# Nanobody variants against a Bradyrhizobium DUF465 protein

The nanobody covered a helical surface of a DUF465 domain-containing protein from Bradyrhizobium, where aromatic and aliphatic side chains lay among charged and polar ones. All structures and changes in binding were computed, not measured.

Target sequence: MGTNEIVECIRPLLARFSEDEEVVRRLAATDGTFDALCHQYCRVTDLLKVYEAEADQEAEVEWLKKRRAGLEEQLLTRIEGYQPQ

Starting nanobody: QVQLVESGGGSVQAGGSLRLSCAASGVTSSIEGMGWFRQAPGKQREFVAAIDILNGVTYYADSVKGRFTITRDNAKNTMYLQMDSLKPEDTAVYYCNALAYTPSGRLAIYWGQGTQVTVSS

In silico complex, binder last:
Amino acid sequence: MGTNEIVECIRPLLARFSEDEEVVRRLAATDGTFDALCHQYCRVTDLLKVYEAEADQEAEVEWLKKRRAGLEEQLLTRIEGYQPQ
Amino acid sequence: QVQLVESGGGSVQAGGSLRLSCAASGVTSSIEGMGWFRQAPGKQREFVAAIDILNGVTYYADSVKGRFTITRDNAKNTMYLQMDSLKPEDTAVYYCNALAYTPSGRLAIYWGQGTQVTVSS
Repeated sequence: MGTNEIVECIRPLLARFSEDEEVVRRLAATDGTFDALCHQYCRVTDLLKVYEAEADQEAEVEWLKKRRAGLEEQLLTRIEGYQPQ
Repeated sequence: QVQLVESGGGSVQAGGSLRLSCAASGVTSSIEGMGWFRQAPGKQREFVAAIDILNGVTYYADSVKGRFTITRDNAKNTMYLQMDSLKPEDTAVYYCNALAYTPSGRLAIYWGQGTQVTVSS
């Protein structure tokens, strides 16, 4: 997954904090944990869409939503802590 | 293929403790997260606890906060649920799950077979 795909995936999150794409691009390039969290967030989001479209998947949907919310918190903490050079 | 095996279930009096284990096998590269759900007779399966493998962040249902503790053995693909101060309403079949990659690289949810926990008043 390329950096542009990561930015597209987390763009709704960025709007909530009025952050721009440049912070995400710099963190993805310099913070390996942030990059890994972004990939996980995007994959969980894609899987959640699949499960939400199917009946009788309430436990799986709940699990994925809990996972995504935790990833969101971790991503935002790092974005909020970013210090430009 | 990822396979999950729960153990540690049993019967205990209210106020007692049990420790559940979930061992993952067939894991070739990564598990992103593991968790516990439970299902009482006549009820839907409900979330209990989960752990993020990357950074160890834990999540709990409100009904178990302060009583249950989820941990993972760093050297093993094994997750534990320490259940203290057990109540009759904790009686259920407990299922572990894992969020892991298939051989084709797709993310999928895997479930164990379940282990019975019975708490007598």

Residues are numbered sequentially along each chain, not by an antibody scheme. Each variant was made from the incumbent, the best design up to that point.

## 1. Y59T

Binder Tyr59, in CDR2, lay against target Gly70. Relative to the incumbent, Y59T gave an equivalent predicted binder and was not kept. Threonine found no lasting contact, suggesting that the ring had contributed little.

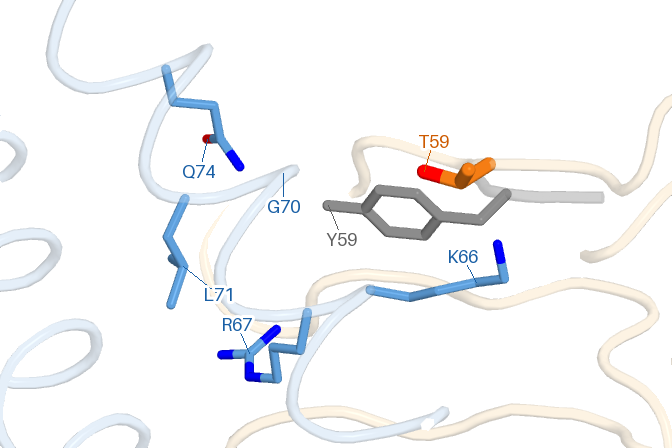
Y59T near target Lys66, Arg67 and Gly70, with the old side chain gray, the new one orange and target residues blue. Dashes in these pictures mark polar contacts in a single prediction; the text follows the consensus of the predictions, so the two can differ.

## 2. G33A

Binder Gly33, in CDR1, only grazed target Trp63. G33A was predicted to favor complex formation and was carried forward. The new methyl group met target Trp63 and Arg67, and binder Asn97 gained a hydrogen bond to that tryptophan. Alanine may have filled a small gap or steadied the loop.

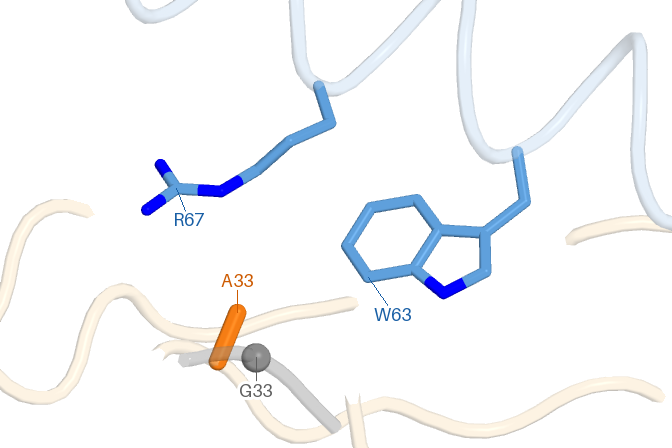
G33A beside target Trp63 and Arg67.

## 3. N55S + L107I

Binder Asn55 (CDR2) hydrogen-bonded to target Gln74, while binder Leu107 (CDR3) covered target Arg43, Val44 and Leu47. With both replacements, the modelled complex stayed about as stable as before, and neither was kept. Serine and isoleucine preserved those same contacts, which probably explained the tie.

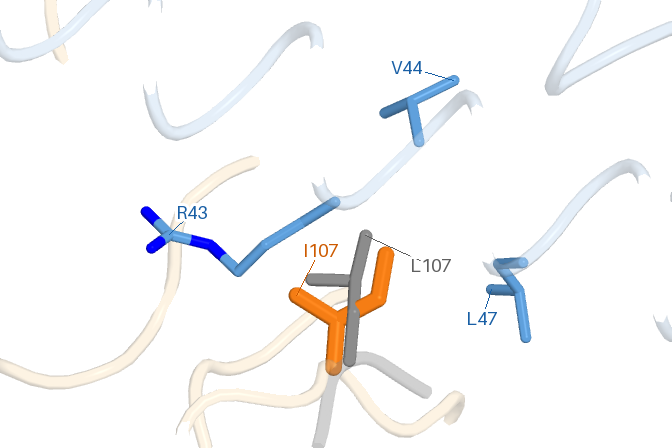
L107I beside target Arg43, Val44 and Leu47.

## 4. E32Q

Binder Glu32, in CDR1, rested on target Gln40. The E32Q variant was expected to bind about as tightly as the incumbent and was set aside. Glutamine only brushed target Gln40 and Arg67, so the negative charge seemed dispensable in this background.

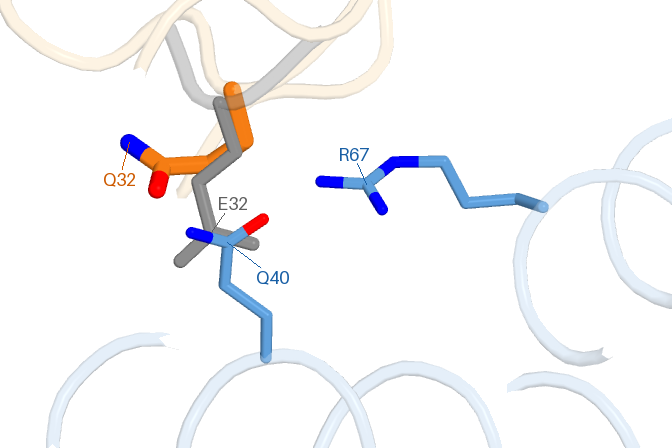
E32Q near target Gln40 and Arg67.

## 5. Y101R

Binder Tyr101, in CDR3, leaned on target Arg43. Relative to the incumbent, Y101R made the nanobody a better predicted binder and was adopted. Arginine also lay against Arg43, bringing like charges together, so its own contacts did not explain the gain. The benefit may have been indirect: binder Glu32 formed a salt bridge with target Arg43, and binder Ile109 reached target Leu47.

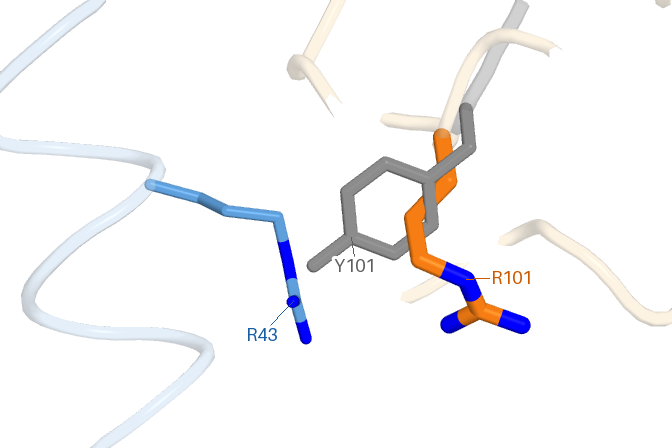
Y101R beside target Arg43.

## 6. L99S

Binder Leu99, in CDR3, sat against target Trp63 and Leu64. L99S was predicted to leave complex formation largely unaffected and was not retained. Serine made only glancing contact with target Trp63 and Arg67, so a large hydrophobic side chain appeared unnecessary here.

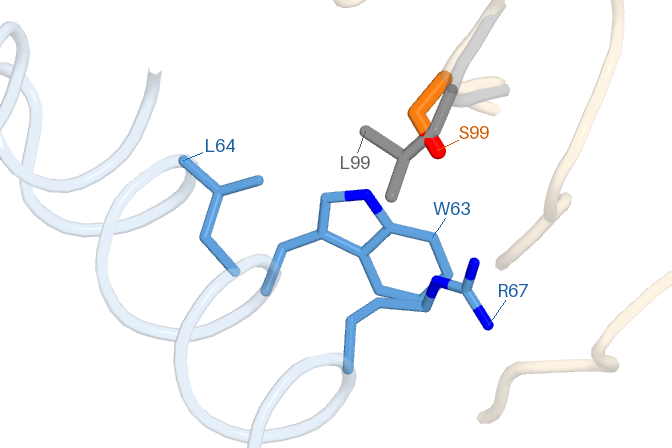
L99S near target Trp63, Leu64 and Arg67.

## 7. I109M

Binder Ile109, in CDR3, touched target Leu47, Tyr51 and Glu60. Owing to I109M, the modelled complex strengthened, and this variant became the incumbent. Methionine traded Leu47 for target Leu64, and binder Arg45 gained a salt bridge with target Glu60. The longer, unbranched side chain may have fitted this largely hydrophobic patch better.

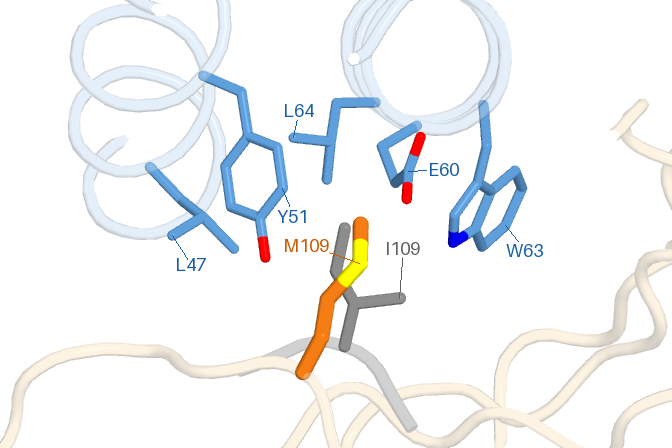
I109M among target Leu47, Tyr51, Glu60 and Leu64.

## 8. R101D

Binder Arg101 lay against the like charge of target Arg43. The R101D variant was expected to bind about as tightly as the incumbent, so arginine stayed. Aspartate formed a salt bridge with Arg43, which also hydrogen-bonded to the backbone of binder Gly105. Charge pairing brought no clear advantage, perhaps because desolvation and lost packing offset it.

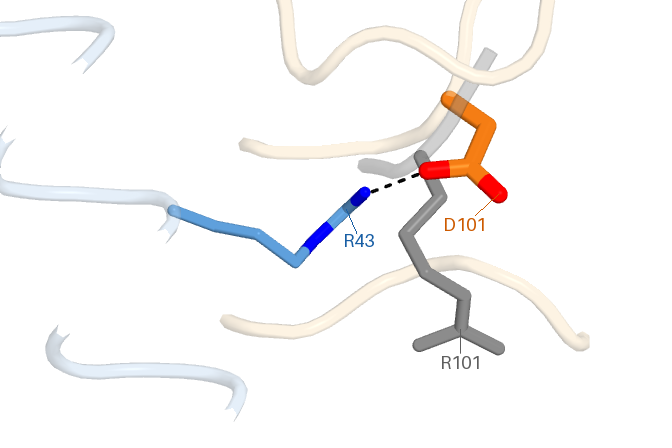
R101D beside target Arg43.

## 9. E32D + N55W

Binder Glu32 touched target Gln40 and formed salt bridges with Arg43 and Arg67; binder Asn55 hydrogen-bonded to target Gln74. Relative to the incumbent, the pair gave an equivalent predicted binder and was dropped. Aspartate lost the Arg67 bridge, while tryptophan left Gln74 to cover target Thr33, Ala36, Leu37 and Gln40. The extra coverage apparently added little overall.

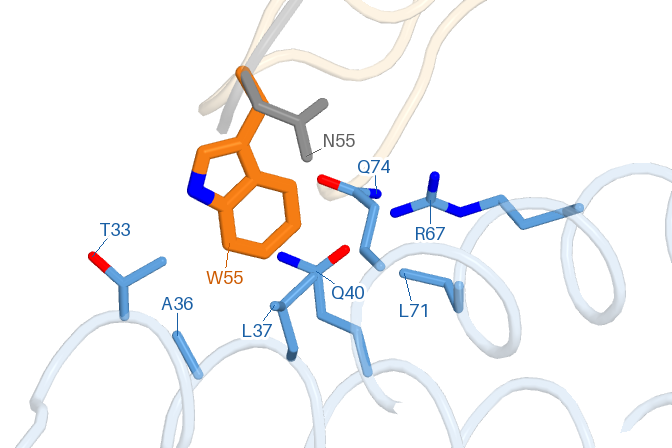
N55W with target Thr33, Ala36, Leu37, Gln40 and Gln74.

## 10. V57I

Binder Val57, in CDR2, scarcely reached target Gln74. V57I likely left complex formation unaffected, according to the prediction, and was not kept. Isoleucine made fuller contact with Gln74, but one more carbon against a polar residue probably offered little.

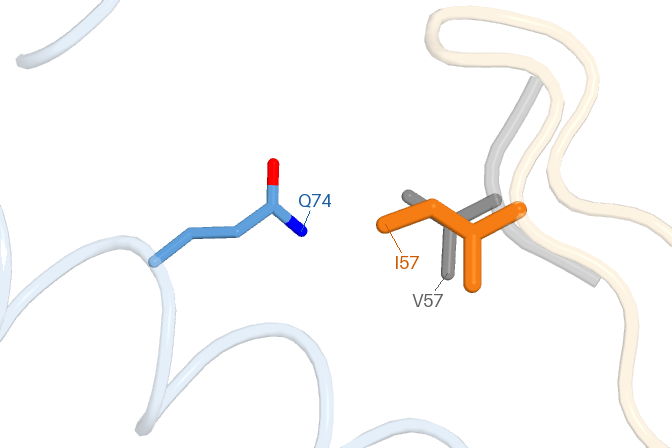
V57I beside target Gln74.

## 11. L54Q

Binder Leu54, in CDR2, rested against target Leu37. With L54Q, the computed complex held about as well as before, and leucine stayed. Glutamine gave up Leu37 and only skimmed target Gln40, suggesting that the hydrophobic contact was a minor one.

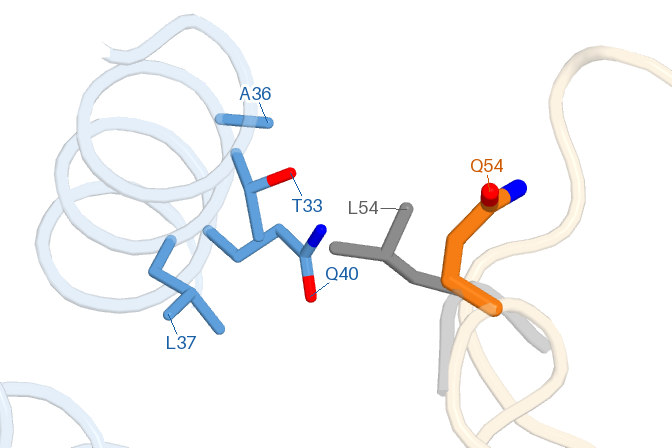
L54Q near target Thr33, Ala36, Leu37 and Gln40.

## 12. E32D

Binder Glu32 still bridged target Arg43 and Arg67 and touched Gln40. Taken alone, E32D gave a variant predicted to bind about as tightly as the incumbent, and it was not adopted. The shorter acid kept Gln40 and Arg43, so its bridge to Arg67 seemed expendable.

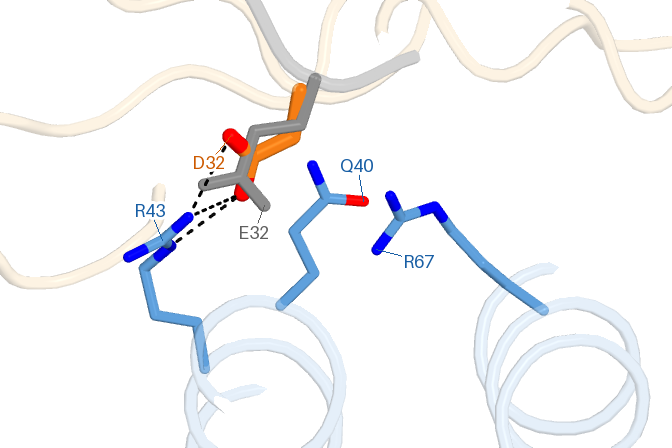
E32D among target Gln40, Arg43 and Arg67.

## 13. E32S + L99D

Binder Glu32 paired with target Arg43 and Arg67, and binder Leu99 lay across target Trp63, Leu64 and Arg67. Relative to the incumbent, these replacements made the nanobody a far poorer predicted binder and were discarded. Serine hydrogen-bonded to Arg67, while aspartate formed a hydrogen bond with Trp63 and a salt bridge with Arg67. Since serine had been tolerated at binder position 99, burying a charge there was a plausible cause, although neither replacement was tested alone.

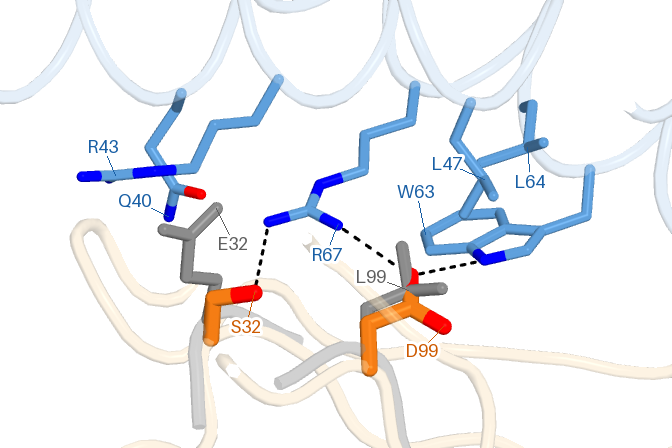
E32S + L99D with target Gln40, Arg43, Trp63, Leu64 and Arg67.

## 14. A50K

Binder Ala50, in CDR2, sat against target Trp63. A50K was predicted to disfavor complex formation strongly and was rejected. The variant could not be placed reliably on the target, leaving its contacts unknown. A long, charged lysine probably had no room beside the tryptophan.

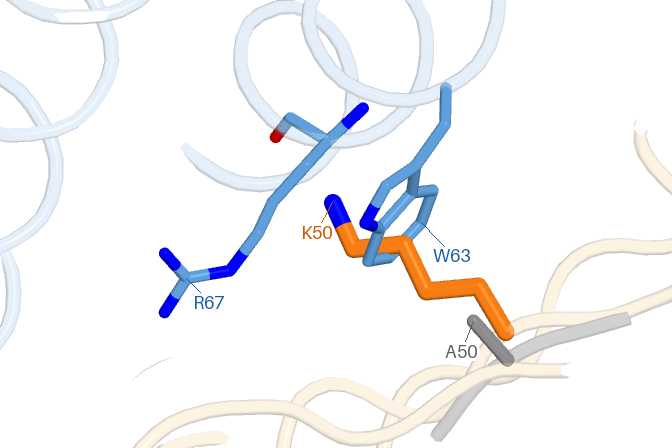
A50K laid onto the earlier design's pose, beside target Trp63 and Arg67.

## 15. L54I

Binder Leu54 contacted target Leu37. After L54I, the modelled complex remained about as stable, and the incumbent stood. Like glutamine, isoleucine lost Leu37 and only grazed target Gln40, again pointing to a permissive position.

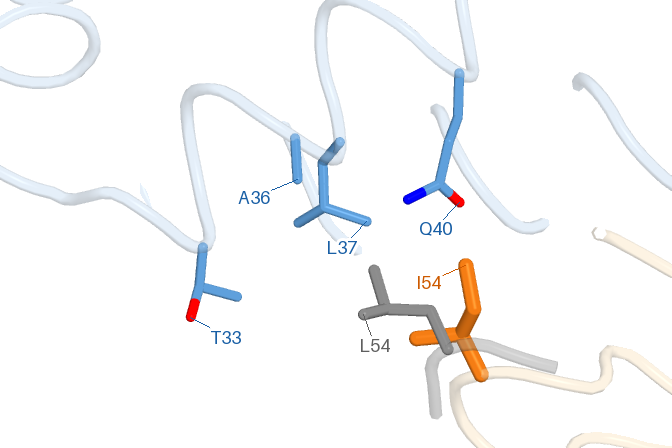
L54I near target Thr33, Ala36, Leu37 and Gln40.

## 16. D52E + G105Q

Binder Asp52 (CDR2) formed a salt bridge with target Arg67, and binder Gly105 (CDR3) lightly touched target Arg43. The double variant was expected to bind more tightly than the incumbent, and both replacements were carried forward. Glutamate kept the bridge and also lay against Arg67, whereas glutamine still hardly reached Arg43. The longer acid was the likelier contributor, but no variant separated the two.

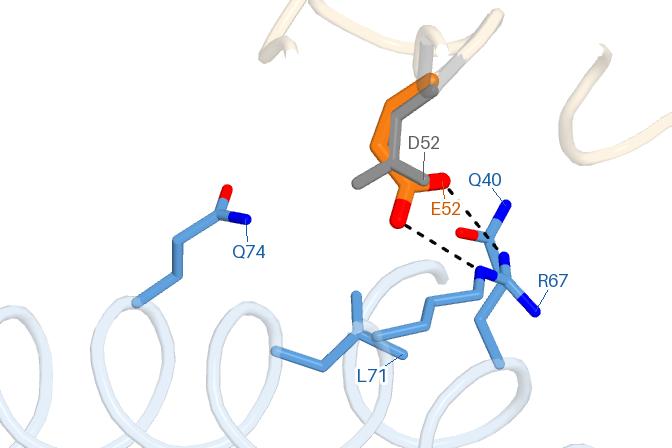
D52E with target Gln40, Arg67, Leu71 and Gln74.

## 17. A50G

The methyl group of binder Ala50 touched target Trp63. Relative to the incumbent, A50G gave an equivalent predicted binder and was not kept. Glycine made only faint contact with the ring. Together with the lysine result, this suggested that staying small mattered more than the contact itself.

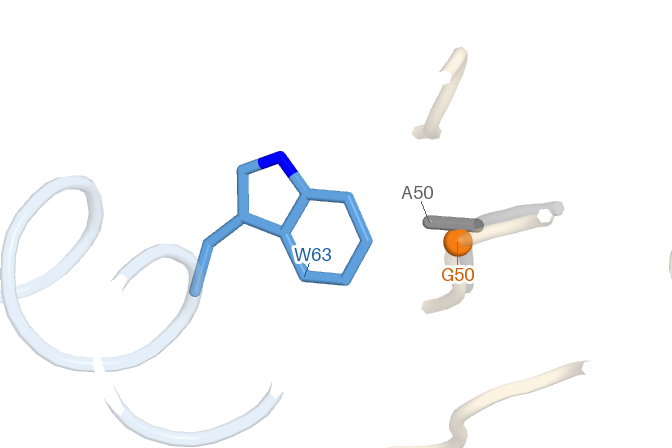
A50G beside target Trp63.

## 18. L107F + M109D

Binder Leu107 covered target Arg43, Val44 and Leu47, while binder Met109 met target Tyr51, Glu60 and Leu64. The pair was predicted to disfavor complex formation and was discarded. Phenylalanine kept leucine's partners, but aspartate made only a hydrogen bond to Tyr51, and binder Leu99 lost target Leu64 and Arg67. An acid in a hydrophobic patch near target Glu60 was the likelier cause, though its effect was not isolated.

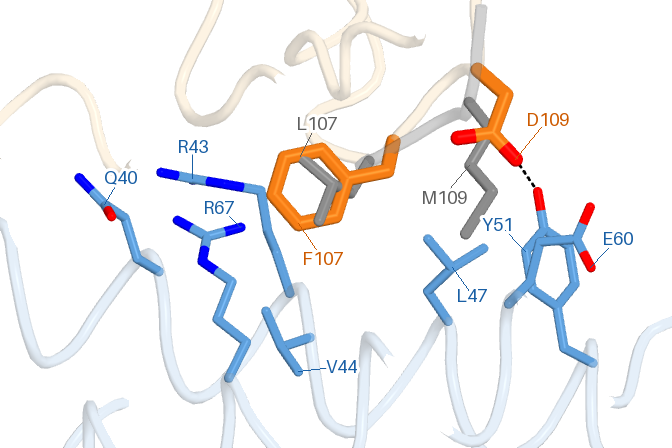
L107F + M109D with target Arg43, Val44, Leu47, Tyr51 and Glu60.

## The best design and what the target favored

The best design came from variant 16 and carried G33A + D52E + Y101R + G105Q + I109M. It was predicted to bind far better than the start, with a confidently modelled interface.

Final nanobody: QVQLVESGGGSVQAGGSLRLSCAASGVTSSIEAMGWFRQAPGKQREFVAAIEILNGVTYYADSVKGRFTITRDNAKNTMYLQMDSLKPEDTAVYYCNALARTPSQRLAMYWGQGTQVTVSS

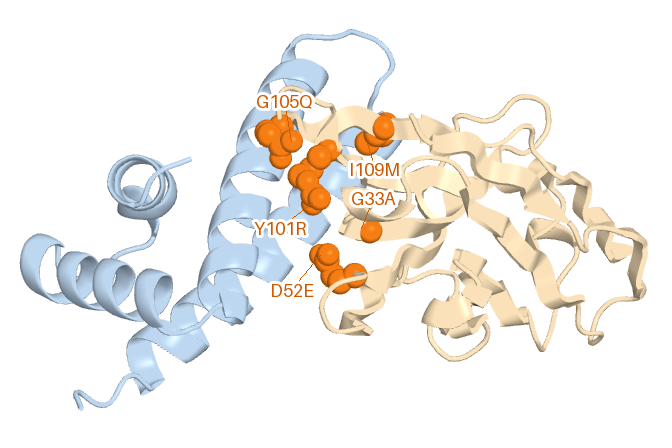
The whole final complex, with the target pale blue, the binder pale orange and side chains that differ from the start as orange spheres.

The modelled interface centered on target Trp63 and Arg67. Binder Phe37, Phe47, Ala50, Tyr59 and Leu99 surrounded the tryptophan, and binder Glu32 and Glu52 paired with the arginine. The framework contacts, including both phenylalanines, were never varied.

On the binder, the predictions favored alanine over glycine at 33, a small residue at 50, and methionine at 109 against target Tyr51 and Leu64. They also favored glutamate at 52, tested only alongside glutamine at 105. Arginine outranked tyrosine at 101, with aspartate doing about as well as arginine, and either leucine or isoleucine suited 107. Positions 54, 55, 57 and 59 tolerated the replacements tried without gain, as did 32 for glutamine or aspartate.

The predictions argued against a long, charged side chain at 50 and, on the weaker evidence of paired replacements, against acids at 99 and 109, where new polar bonds did not appear to compensate for placing charge on the target's hydrophobic surface.